# Substitutions in a nanobody against a DUF5301 protein

The target was a DUF5301 domain-containing protein from Eubacterium, possibly just one domain of it.

Target sequence: MTLFACGKKANPIILPQSSDVVSVDVIDGENTVNSSDKTWIDEVISGLSDSKQTNRESVQDSPHVNDYIRIEINSQTEKTTVFVYKDKGKFYIEQPYNGIYIIDSDLYKMFWELY

The binder was a nanobody, and both chains are numbered sequentially.

Starting sequence: QVQLQESGGGLVQAGDSLRLSCTTSGSDSIFANMGWFRQAPGEEREFGASIKAGGKTNYADSVKGRFTISRDNAKNTVYLQMNSLKAEDTAVYYCAARSPSLRASSGTFDYWGQGTQVTVSS

This is the structural model for those sequences.
Amino acid sequence: MTLFACGKKANPIILPQSSDVVSVDVIDGENTVNSSDKTWIDEVISGLSDSKQTNRESVQDSPHVNDYIRIEINSQTEKTTVFVYKDKGKFYIEQPYNGIYIIDSDLYKMFWELY
Amino acid sequence: QVQLQESGGGLVQAGDSLRLSCTTSGSDSIFANMGWFRQAPGEEREFGASIKAGGKTNYADSVKGRFTISRDNAKNTVYLQMNSLKAEDTAVYYCAARSPSLRASSGTFDYWGQGTQVTVSS
């Protein structure tokens, strides 16, 4: 028996402080675009932080869609992974086993404009 | 301060090839899009070609098949290989670059070089 609309909110998104970030990798399949631009990194972290929790659970290592962008946020000693994708006309980010979050099309397009 | 510098322009004969380069300074950041525009005397600046950080290219119809744009992301450098040059390709060629940003419209460029002259004699 599957529970519908259980209502459990995603955990708060887990992000490093932008000041601790050395670089961000934006990955589409085998292609990687890396940036260490501090202004852009601040916009990325701010945009991801402004995402809105959903009641959807992340119970997989990667999104259930055919096309997604993988974002790797590199701090000095750790890496934070976030997936970005479009699904049924809406734009999401997903942290595996932490949550699925809704984002604005502008943030999605900012990553997509690299490709 | 971001600066773009074109090189490789000159005087060539119709049918010749020429390779333009554009180097950047003042930023180690990757640009979301880089491109080449050109302006013939008495005309408005027109789009030639662009290439995104991920490698996707776009060409104006007038140069498609003859010009090839490429980039080296490690060097923040963009190139324009111009083959089968025609007199109508005579123009000042400008390098352009766009930083990724939530606030800028898609399809715009933030930084421009000073231009390099390409003259194609018949």

The site combined target strand residues V33 and S35, loop residues D37 and Y115, and helical residues including W40, E43, M110, E113 and L114. All three binding loops, CDR1 to CDR3, reached it. Every structure and binding outcome here was predicted, with nothing measured. Each variant was built on the best design so far and compared with it.

## G54->S

G54->S was modeled first, and it appeared to impair binding severely. In CDR2, G54 had formed a backbone-to-backbone hydrogen bond with target L114. The variant had no reliable pose, perhaps because this loop needed glycine's unusual backbone freedom.

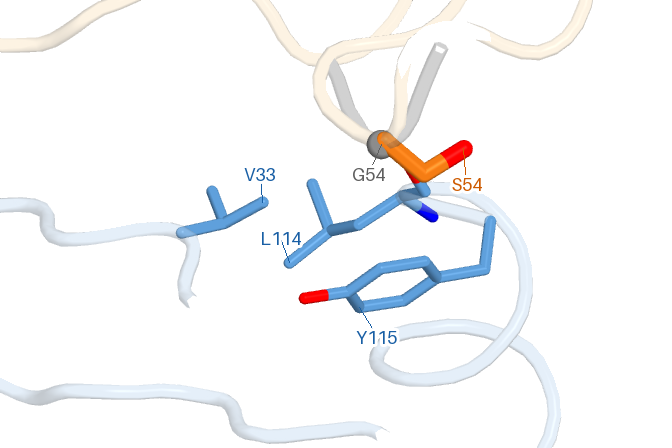
G54->S (old side chain gray, new orange) laid onto the earlier pose, with target V33, L114 and Y115 in blue. Each close-up shows one of several predicted models, with close polar atoms joined by dashes; the text follows the consensus of the predictions, so the two can differ.

## S101->T

Introducing S101->T greatly lowered predicted affinity. This CDR3 serine had made a backbone hydrogen bond to target E113. No convincing complex emerged, possibly because threonine's branching disfavored the loop's shape.

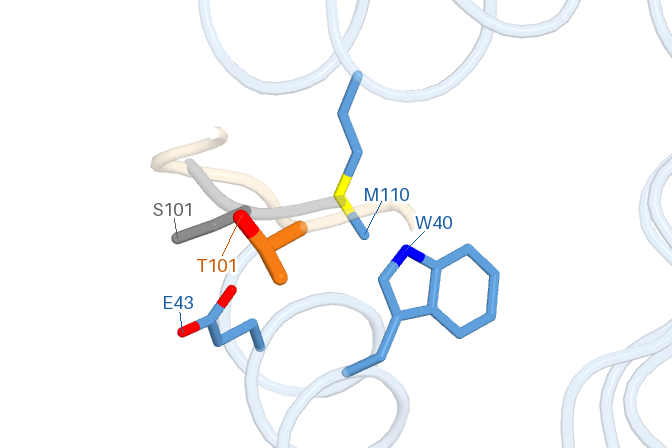
S101->T with target W40, E43 and M110.

## A32->N and P100->D

This pair was expected to weaken binding sharply. A32 in CDR1 had rested against target E113, and P100 in CDR3 against W40 and L114. The variant could not be placed confidently. Polar groups may have suited this partly hydrophobic patch poorly, but neither substitution was isolated.

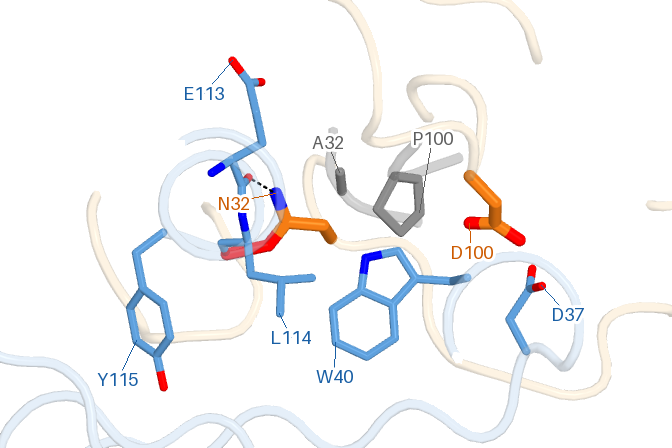
A32->N and P100->D with target D37, W40, E113, L114 and Y115.

## P100->A

Modeled alone, P100->A appeared to enhance binding and was kept. Alanine only grazed target W40 and L114, where proline had packed, while binder I30 gained contact with W40. Binder S29 lost its packing and a hydrogen bond to target D37, and binder S101 its bond to E113. These contacts did not explain the gain, though removing proline's ring may have relaxed CDR3.

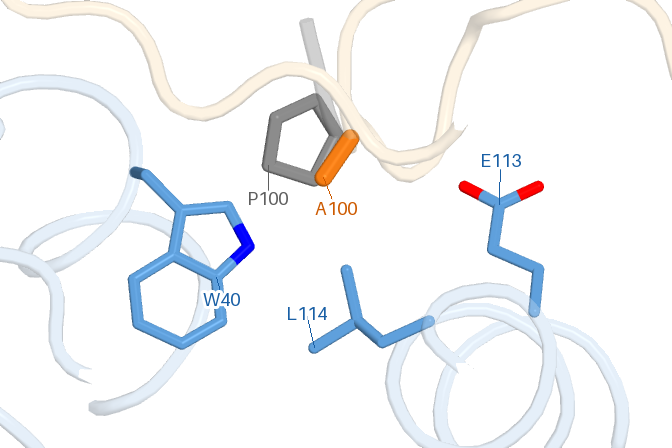
P100->A with target W40, E113 and L114.

## D28->R

Introducing D28->R left predicted affinity about the same, and it was not kept. The CDR1 aspartate had lain against target D37. Arginine offered a complementary charge but hardly reached D37, and no salt bridge formed.

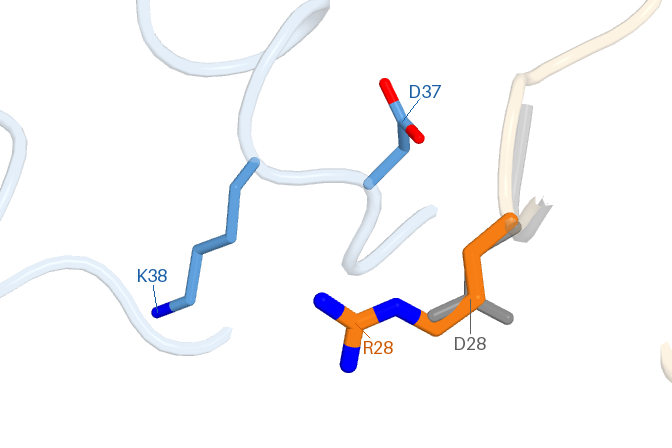
Binder D28->R with target D37 and K38.

## I30->F and K56->V

These substitutions were expected to weaken binding greatly. I30 had nestled against target V33, S35, W40 and L114, while K56 in CDR2 lay on Y115. No dependable pose remained. The aromatic ring may have been too bulky, or valine too short.

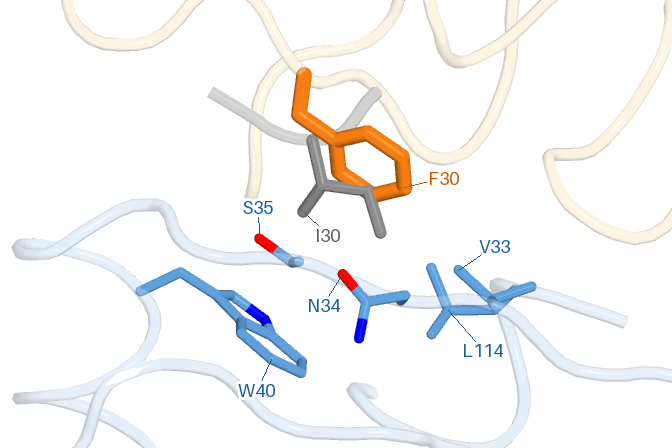
I30->F laid onto the earlier pose, with target V33, N34, S35, W40 and L114.

## G54->N

In the model, G54->N appeared to impair binding severely, leaving no trustworthy pose. Asparagine can often adopt glycine-like backbone angles, so the side chain itself may have been unwelcome beside the bond to target L114.

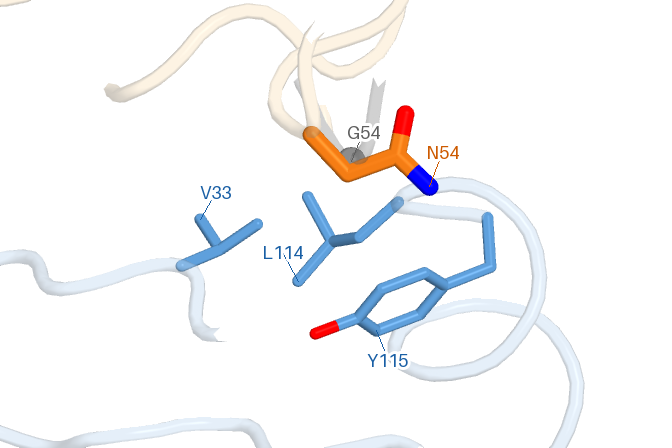
G54->N with target V33, L114 and Y115.

## K52->S

Introducing K52->S sharply lowered predicted affinity, and the binder's placement became uncertain. This CDR2 lysine had packed against target L114 and Y115. Serine probably could not replace its long hydrocarbon stem.

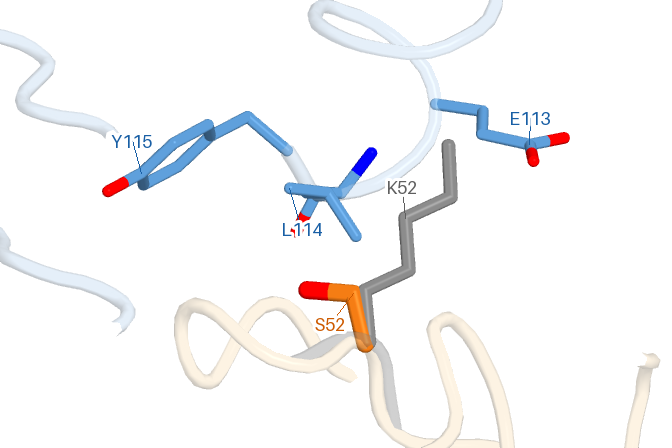
K52->S laid onto the earlier pose, with target E113, L114 and Y115.

## K52->F

K52->F was expected to weaken binding drastically, again without a credible pose. Hydrophobic bulk alone did not replace lysine against target L114 and Y115, suggesting that flexibility or positive charge also mattered.

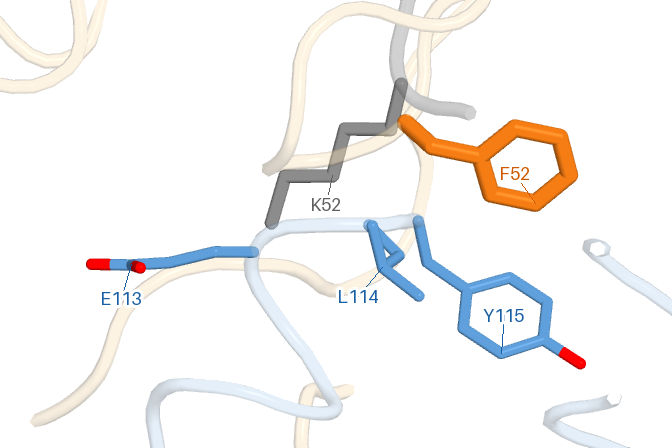
K52->F with target E113, L114 and Y115.

## S29->V and N58->D

Modeled together, these appeared to enhance binding, and both were carried forward. In CDR1, S29 had still made a backbone hydrogen bond to target D37. Valine only brushed D37, but neighboring I30 gained packing and a backbone bond there, while binder L102 lost contact with target L107. Position 58 in CDR2 had no consistent contact before or after. A resettled CDR1 may have helped, but neither substitution could be credited alone.

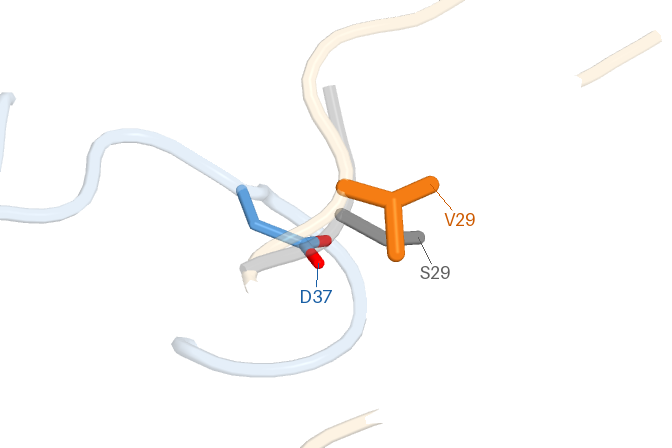
S29->V with target D37.

## I30->P

Introducing I30->P greatly lowered predicted affinity. Proline still touched target S35 and W40 but lost L114 and D37, although binder V29 now packed against D37. With its short ring and no backbone NH, proline probably could supply neither isoleucine's reach nor its hydrogen bond to D37.

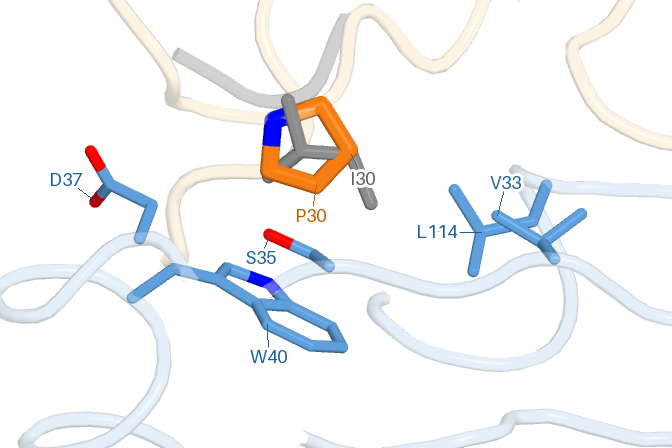
I30->P with target V33, S35, D37, W40 and L114.

## A53->V and G54->L

This CDR2 pair was expected to weaken binding severely. Both original residues had bonded to the backbone of target L114, and A53 had packed against V33 and L114. No reliable pose was found, perhaps because two larger side chains hindered that close approach.

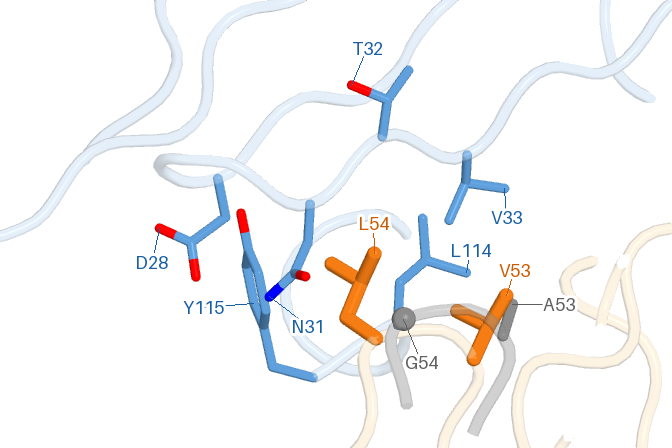
A53->V and G54->L with target D28, N31, T32, V33, L114 and Y115.

## L102->V

When modeled, L102->V appeared to impair binding. This CDR3 position kept its backbone hydrogen bond to target E43 and its contacts with D106 and M110, but stopped packing against E43. Valine was probably too short to cover the same surface.

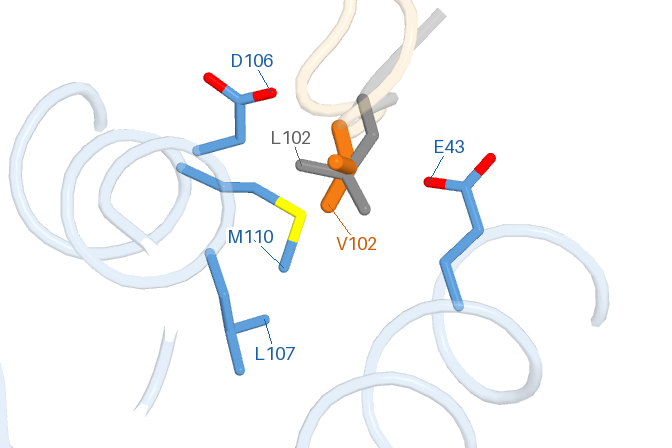
L102->V with target E43, D106, L107 and M110.

## G54->L and R98->F

Introducing this pair sharply lowered predicted affinity. L54 kept the backbone bond to target L114, added one to N31, and packed against N31, V33, L114 and Y115. In CDR3, F98 merely touched target E113, where arginine had formed a salt bridge. Binder D28 and V29 gained contacts, but I30 lost its hold on target D37, and K52 on L114. The new contacts apparently did not offset the losses, though blame could not be divided between the substitutions.

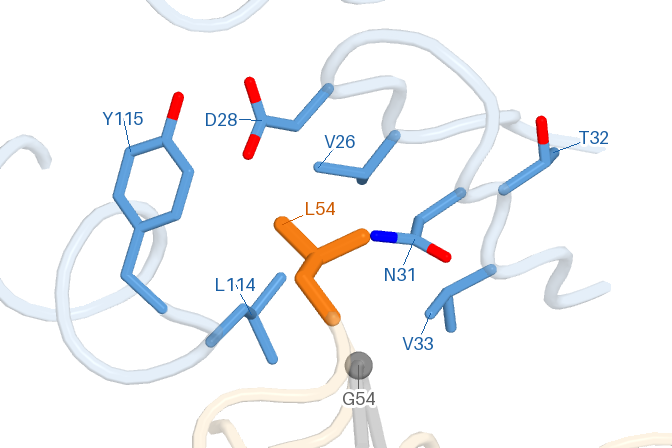
G54->L with target V26, D28, N31, T32, V33, L114 and Y115.

## A32->F and A53->Y

These substitutions were expected to weaken binding greatly. A32 had skimmed target E113 and L114, while A53 sat against V33 and L114. The variant had no convincing pose, plausibly because aromatic rings overfilled one or both spaces.

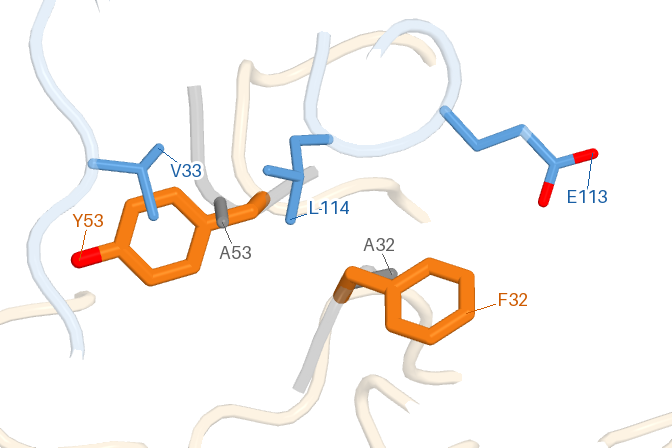
A32->F and A53->Y with target V33, E113 and L114.

## A32->M

Modeled by itself, A32->M appeared to impair binding severely. Methionine packed against target M110, E113 and L114, and binder A100 gained contact with W40. However, binder I30 lost its packing and hydrogen bond to target D37, suggesting that the added bulk displaced CDR1.

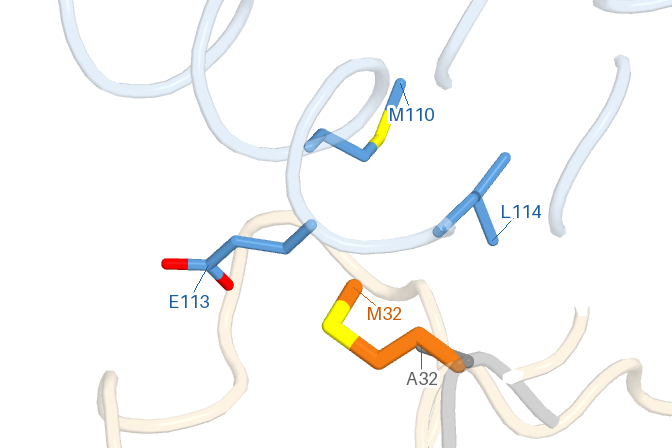
A32->M with target M110, E113 and L114.

## A53->V and S106->Y

Introducing this pair greatly lowered predicted affinity. V53 still packed against target V33 and L114 but lost the backbone bond to L114. In CDR3, S106 had grazed target E113, whereas tyrosine found no lasting contact. Binder A100 gained a backbone bond to target W40. Valine may have crowded CDR2, but its effect was not isolated.

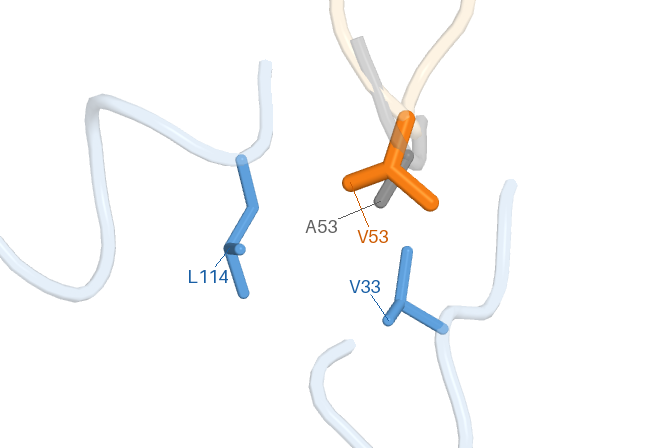
A53->V with target V33 and L114.

## I30->L

I30->L was expected to improve binding and was kept. Leucine retained packing against target S35, W40 and L114 and the backbone bond to D37, losing only the packing on D37. The contacts did not explain the gain, though branching farther from the backbone may have fitted better.

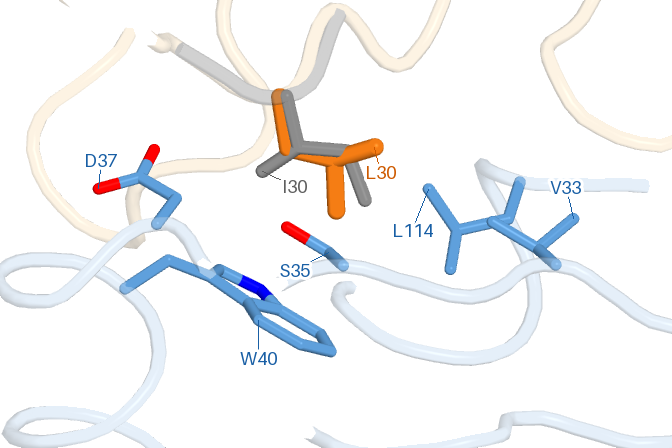
I30->L with target V33, S35, D37, W40 and L114.

## The final design

The best design overall carried S29->V, I30->L, N58->D and P100->A. It had a confidently modeled interface and was predicted to bind far better than the starting nanobody.

Final sequence: QVQLQESGGGLVQAGDSLRLSCTTSGSDVLFANMGWFRQAPGEEREFGASIKAGGKTDYADSVKGRFTISRDNAKNTVYLQMNSLKAEDTAVYYCAARSASLRASSGTFDYWGQGTQVTVSS

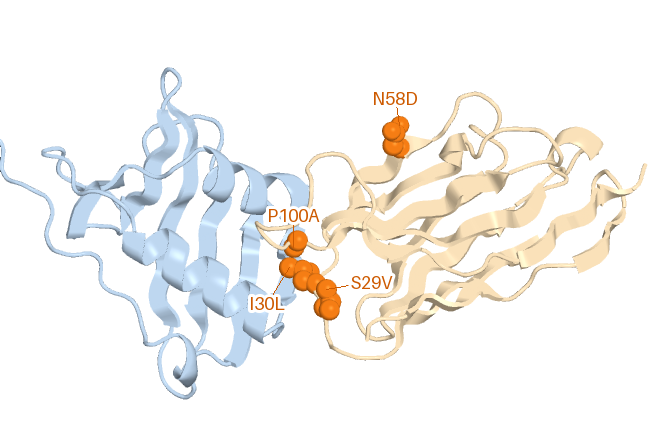
The final complex, with the target pale blue, the binder pale orange and side chains that differ from the start as orange spheres.

## What the predictions favored

The predictions favored leucine at binder position 30, covering target S35, W40 and L114, with a backbone free to bond to D37. In CDR2, they favored K52 against target L114 and Y115, a small A53 against V33 and L114, and glycine at 54 bonding to the backbone of L114. K56 also lay on target Y115, though it was never changed alone.

In CDR3, the preferred design had the positive R98 paired with target E113, a small A100 beside W40, and S101 now hydrogen-bonded to E43. Position 102 favored leucine's reach across target E43, D106 and M110.

The predictions argued against proline at binder position 30, added bulk at 32 and probably 53, replacing K52 or G54, branching at 101, and shortening L102. Extra contacts did not help when they came at the expense of established ones.